A minibinder against a Klebsiella plasmid transfer protein

The target is a plasmid transfer protein from Klebsiella, possibly a single domain of it, with this sequence: MNTIITAHQEIVIENSVRYIELLQTEAAKILDEYWDAWKTRNQMISKTTYANGGRFLPGRFAPVFKKVGSSQKLTIVWKDFSPRFKNKIEHHGVVVKPKLGGYSVSCFKNALDWELEMIQETENKIKPIRELLAECHQRKLADIKRLEKLKRLI

The starting design is a helical minibinder of 69 residues: MTAAASEARMDRAEKKMVELVKKKPKEAEAWLKKNFPEWYELVKGAKLTADQLLEVMRWAMMFDDKEFD

Predicted complex (target, then binder):
């Protein structure tokens, strides 16, 4: 068994894990900024609307982390948090499905104009991170598989 | 509040809010008054259906970072 080769491979895998954690930390800052602004805007609009006797129409879309599949790939998706009447007790939102090529304006039906501007600005920042998360996850899986094969050659 | 904490609190509160509105609507109003008094004041004296009351409770929980029971 060549312990130098397996040790190098283990370092490569550990570096991938650390990079995914770094990407998650950077994305979390972007998500936190969106959630804070989104909550603040909805709070302000609700108070103004109710004071004037109008009907409050809340913003409905916010981004979240999600782990998908058996490999637990970390990604970032959008959820629709609008209330569901009569047919659903669950409150935690529905994952918005991206279209071919990713999230576009048409993915966010009934988004308010101010919300759509926030969504687009935030998605422009998230999309490169989402792509890097996916790339790094696939490389990590391949390296883990390679390490397992190397260990079996002893 | 972080985005992750905000998402998690939506899940934590939802079952309780639904149960209160369906089974004990007067306690649902008291829950809103205790935990989110500004939102309670916006709807105090209005005749809300159970669905409308639940909607207001969800708005308060989603958009107001105050601690709640």
């Amino acid at each position: 068994m060549n312990t130098i080769i397996t040790a190098h491979q283990e370092i490569v895998i550990e570096n991938s894990v650390r990079y995914i954690e770094l990407l998650q930390t950077e994305a979390a800052k972007i998500l936190d900024e969106y959630w804070d602004a989104w909550k603040t805007r909805n709070q302000m609009i609700s108070k103004t609307t109710y004071a004037n006797g109008g009907r409050f129409l809340p913003g409905r879309f916010a981004p979240v982390f999600k782990k998908v599949g058996s490999s637990q790939k970390l990604t970032i998706v959008w959820k629709d948090f609008s209330p569901r009447f009569k047919n659903k007790i669950e409150h935690h939102g529905v994952v918005v499905k991206p279209k071919l090529g990713g999230y576009s304006v048409s993915c966010f039906k009934n988004a308010l104009d101010w919300e759509l501007e926030m969504i687009q600005e935030t998605e422009n920042k998230i999309k490169p991170i989402r792509e890097l998360l996916a790339e790094c996850h696939q490389r990590k899986l391949a390296d883990i598989k390679r390490l397992e094969k190397l260990k079996r050659l002893i | 509040m972080t985005a992750a904490a905000s998402e998690a609190r939506m899940d934590r509160a939802e079952k309780k809010m639904v149960e209160l509105v369906k089974k004990k609507p007067k306690e649902a109003e008291a829950w809103l008054k205790k935990n989110f008094p500004e939102w309670y004041e916006l709807v105090k004296g209005a005749k809300l259906t159970a669905d409308q009351l639940l909607e207001v409770m969800r708005w308060a929980m989603m958009f107001d970072d105050k601690e709640f029971d």

The site on the target combines a helical face, carrying W35, W38, K39 and Y50, with strand residues V64 and K79 and loop residues including F56, P58, F81 and H92. It thus offers aromatic surface interspersed with positive charge. All structures and binding effects described here are predicted by computation, and none is measured in a laboratory.

The first trial makes three substitutions in the binder: S6Q, E55L and M62Q. S6 rests on target W35 and hydrogen-bonds to K39, E55 lies against target F85, and M62 grazes target K39 and F81. The combination comes out far behind in the prediction. No reliable binding arrangement emerges, so the damage cannot be assigned to one position, and the starting sequence remains the working design.

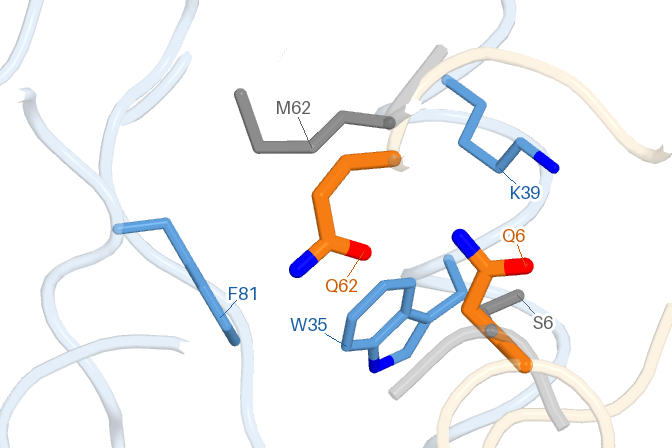
Binder substitutions M62Q and S6Q near target W35, K39 and F81, with old side chains gray, new ones orange and target residues blue. Here and below, any dashes link polar atoms that lie close in one sampled model; a bond that most other predictions lack is treated as absent in the text.

Next comes M61V, at a binder position with no consistent target contact. It is predicted to strengthen binding and enters the working design. The valine makes no consistent contact either, and binder M10 loses its contacts with target W35 and F81. These changes do not explain the gain.

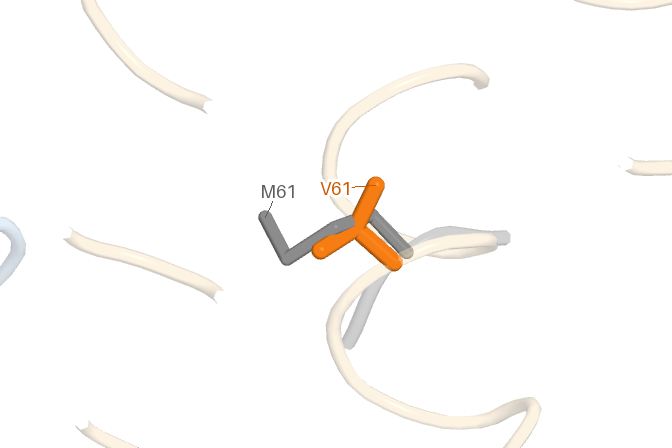
Binder substitution M61V, with no target residue close enough to draw.

The third trial combines L42S, M62Y and F63T. Binder L42 meets target Y50, M62 now meets target W38 and F81, and F63 nestles among target W38, K39, N42, F56 and P58. The set is computed to be strongly unfavorable. The binder docks differently, with S42 at target Q43 and S46, Y62 at target K86, and T63 at target W38 and F81. Losing the well-enclosed phenylalanine is a plausible cause, though it is not tested alone.

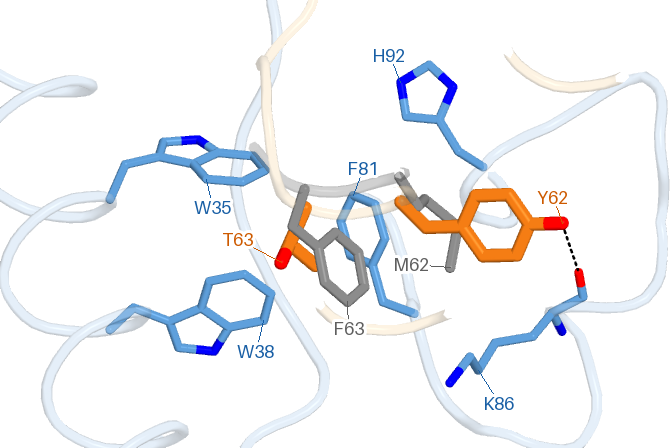
F63T and M62Y with target W35, W38, F81, K86 and H92, the old binder overlaid on the new pose.

E14F, E38K and D65I replace three acidic binder residues. E14 brushes target I89 and H92, while E38 and D65 form salt bridges with target K47 and K39, respectively. Predicted binding weakens greatly, and the binder cannot be placed with confidence. Removing two partners of target lysines may be responsible, although the added ring could also contribute.

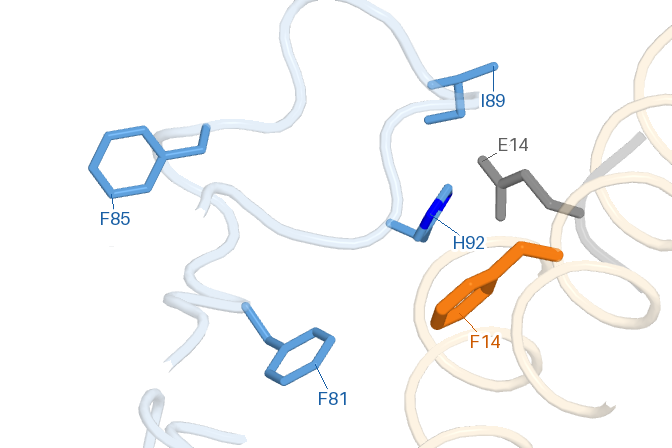
E14F beside target F81, F85, I89 and H92.

The fifth trial, M10F, changes a methionine in the binder's first helix that now leans on target H92. This substitution comes out ahead in the prediction and is kept. The ring reaches target F81, and binder E14 gains contact with target H91 and H92, although binder R58 loses H92. A rigid aromatic side chain probably fits beside F81 better than a flexible methionine does.

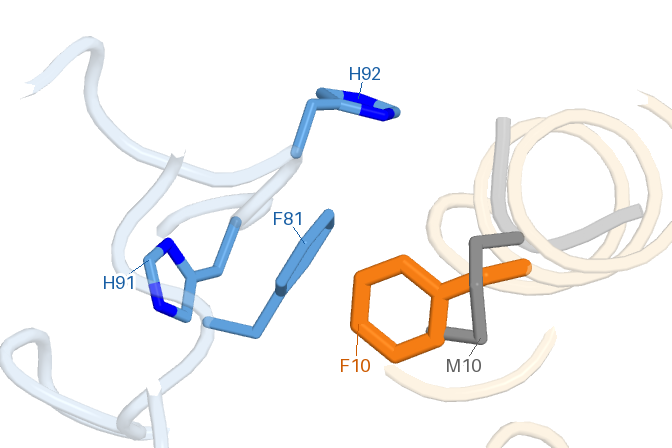
M10F with target F81, H91 and H92.

Along the same helix come S6T, D11E and V18A. Binder S6 engages target W35 and K39, D11 hydrogen-bonds to target H92, and V18 touches target I89. Together they are predicted to impair binding. T6 and E11 preserve the hydrogen bonds, whereas A18 has no lasting contact. That lost packing is a possible cause, but the three effects are not separated.

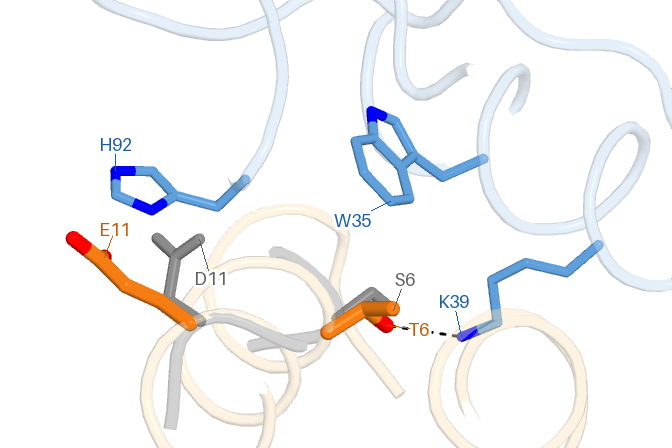
S6T and D11E near target W35, K39 and H92.

The seventh trial introduces E38R, V43M and D51L. Binder E38 now only skims target K47, V43 sits against target Y50, and D51 touches target K86 and hydrogen-bonds to the backbone of N87. The result is computed to be unfavorable. R38 gains a hydrogen bond to target S46 and lies along K47, but M43 and L51 disengage, and binder L42 loses target K47. The losses seem to outweigh the new bond.

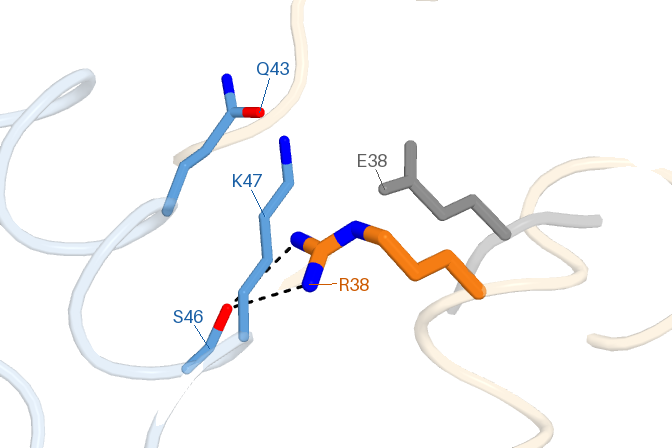
E38R alongside target Q43, S46 and K47.

E7K, V43L and L54E follow. Binder E7 lies on target V64 and forms a salt bridge with K79, V43 meets target Y50, and L54 has no regular partner. This variant falls far behind the working design in the prediction. The binder shifts, with L43 still on target Y50 and E54 still unengaged. K7 now sits close to target K79, making charge repulsion a likely contributor.

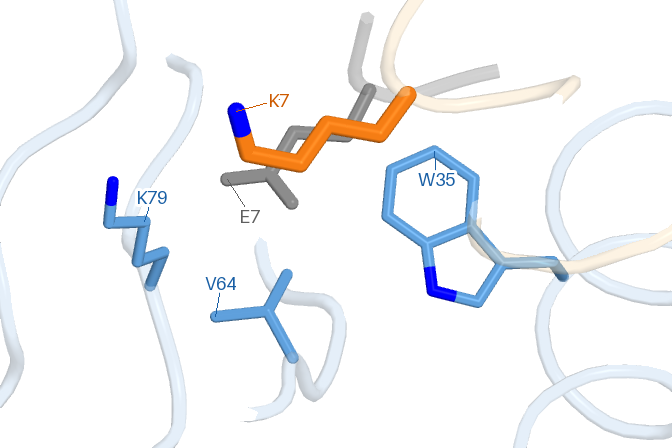
E7K with target W35, V64 and K79.

The ninth trial makes E14A, W59S and M62L. Binder E14 contacts target E90, H91 and H92, W59 covers target F56 and P58, and M62 lies among target W35, W38 and F81. The substitutions are predicted to improve binding, and all three are carried forward. L62 keeps the same aromatic neighbors, A14 retains only H92, and S59 scarcely reaches the tryptophan's former partners. Meanwhile binder E55 gains target P58, and binder R58 hydrogen-bonds to the backbone of target F81. Less bulk may let the helices settle more favorably, but no single substitution can be credited.

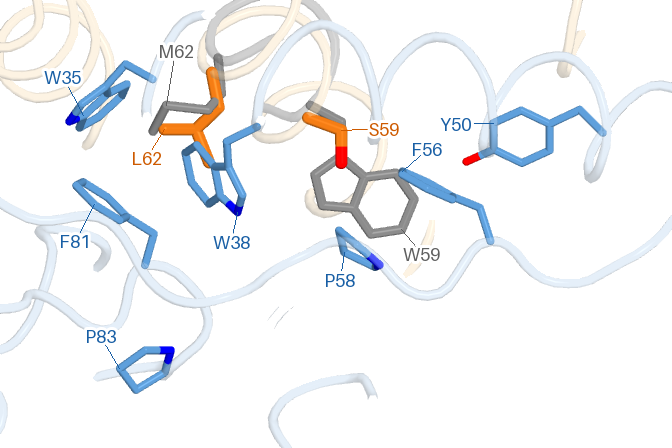
M62L and W59S among target W35, W38, Y50, F56, P58, F81 and P83.

D11E is then tried alone, lengthening the binder aspartate that touches and hydrogen-bonds to target H92. Predicted binding is essentially unchanged, and D11 stays. The glutamate keeps those contacts and adds a salt bridge to target K79 and a hydrogen bond to the backbone of G93. The cost of desolvating and ordering a longer side chain may cancel their benefit.

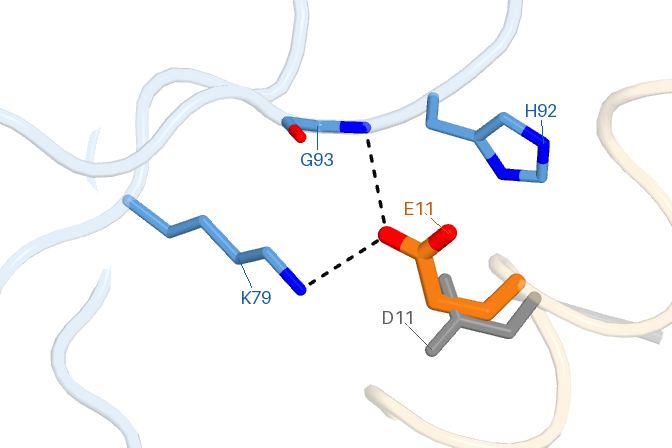
D11E near target K79, H92 and G93.

The eleventh trial joins E7D, A46K and E55L. Binder E7 engages target V64 and K79, A46 sits in a loop without a stable contact, and E55 touches target P58. The variant comes out level in the prediction and is not adopted. D7 preserves the salt bridge, K46 grazes target Y50, and L55 meets target F56 and P83, while binder F63 loses F56. Charge appears to matter more than length at position 7, though offsetting effects are possible.

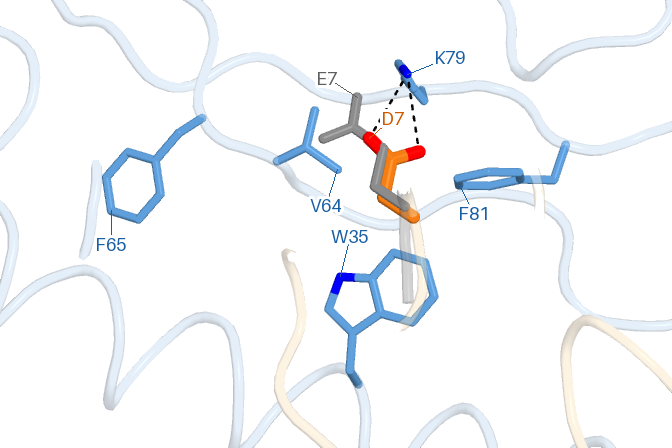
E7D with target W35, V64, F65, K79 and F81.

A3E changes a binder alanine that lies against target L31 and W35, its backbone hydrogen-bonded to target D32. The substitution is predicted to weaken binding sharply. The glutamate moves to target V64 and the binder shifts, separating its S6 from target K39 and its F10 from target F81. The alanine's niche probably cannot hold a long, charged side chain.

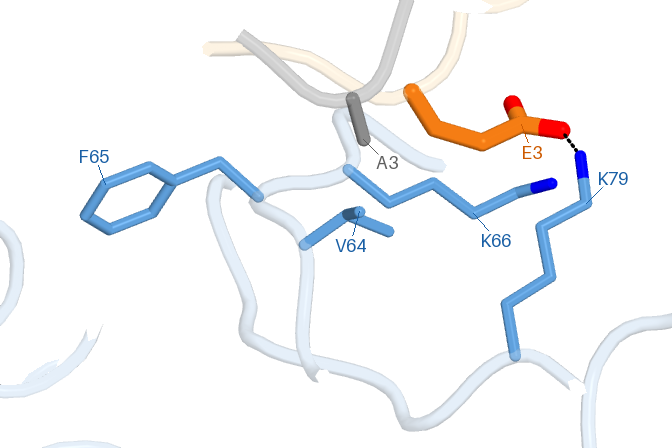
A3E with target V64, F65, K66 and K79, the old binder overlaid on the new pose.

In the thirteenth trial, L62V shortens the binder leucine that contacts target W35, W38 and F81. It is computed to be highly unfavorable, leaving no dependable model of the complex. Valine probably cannot reach as far among the rings as leucine or methionine, and its branching near the backbone is less suited to a helix.

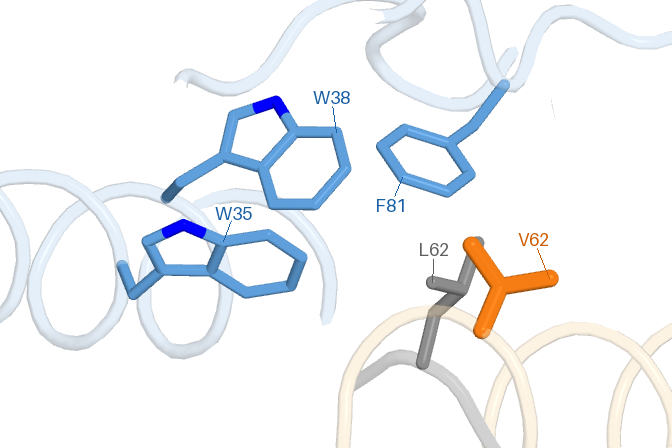
L62V beside target W35, W38 and F81.

A3V returns to the binder alanine beside target L31, D32 and W35. The prediction puts this variant far behind. Valine keeps those contacts and adds target V64, but binder E55 loses target P58 and binder L62 loses target W38. Together with A3E, this suggests a size limit, where even modest nonpolar bulk disturbs packing elsewhere.

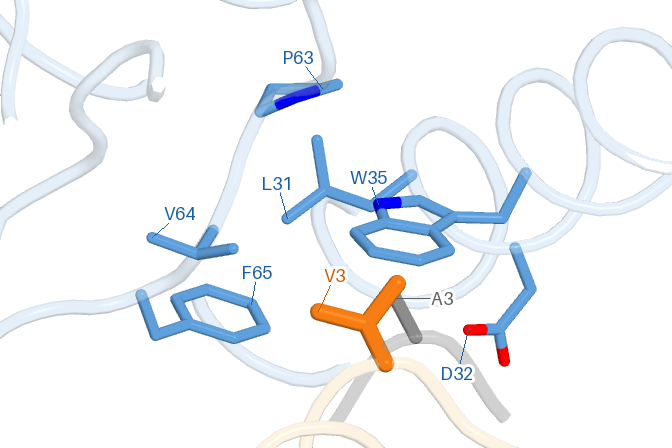
A3V among target L31, D32, W35, P63, V64 and F65.

The fifteenth trial, V43F, puts a ring in place of the binder valine that touches target Y50. It is predicted to impair binding severely. F43 still meets Y50, and contacts appear elsewhere, including binder L54 with target F85, so the contacts offer no clear explanation. Methionine and leucine here also belong to unfavorable variants, which hints at limited room.

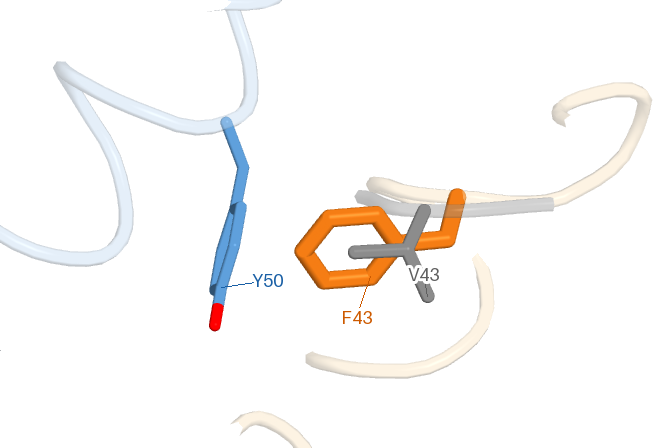
V43F next to target Y50.

V18H replaces a binder valine now resting against target E90 and H91. Its computed effect is about neutral, and valine is retained. The histidine touches target F85 and H91, apparently trading one contact for another of similar worth.

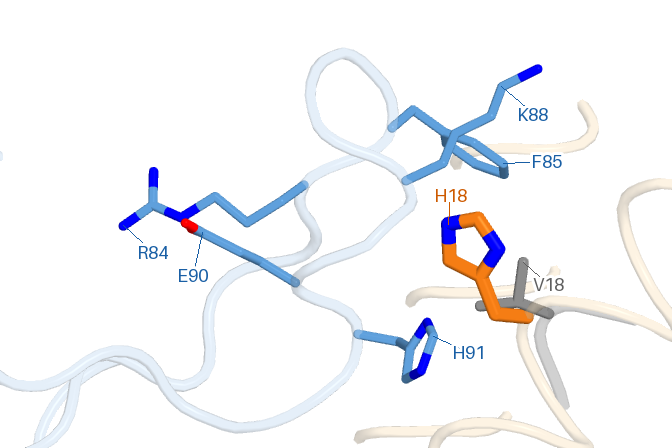
V18H with target R84, F85, K88, E90 and H91.

The best design is therefore the working design from the ninth trial, carrying M10F, E14A, W59S, M61V and M62L. It comes out far ahead of the start in the prediction, with a confidently modelled interface. Its sequence is: MTAAASEARFDRAAKKMVELVKKKPKEAEAWLKKNFPEWYELVKGAKLTADQLLEVMRSAVLFDDKEFD

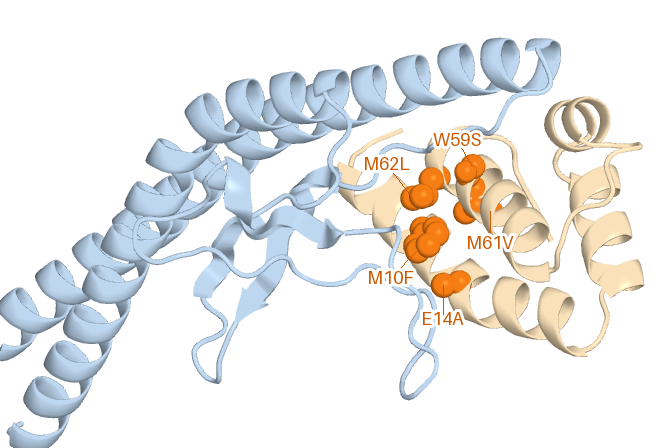
The final complex, with the target pale blue, the binder pale orange and side chains that differ from the start as orange spheres.

Against this target, the predictions favor nonpolar side chains fitted to the aromatic surface: binder F10 against target F81 and H92, binder L62 among target W35, W38 and F81, and probably binder F63 beside target W38, F56 and P58. They favor alanine at binder position 3 and a compact valine at 43, facing target Y50. Around this core, the favored design keeps acids at 7 and 65 opposite target K79 and K39, with hydrogen bonds from binder S6, D11 and R58. Large side chains at binder positions 14 and 59 appear dispensable, and positions 11 and 18 tolerate some change. The predictions argue against enlarging positions 3 or 43, shortening 62 to valine and, less certainly, removing F63 or the acids that face the target's lysines.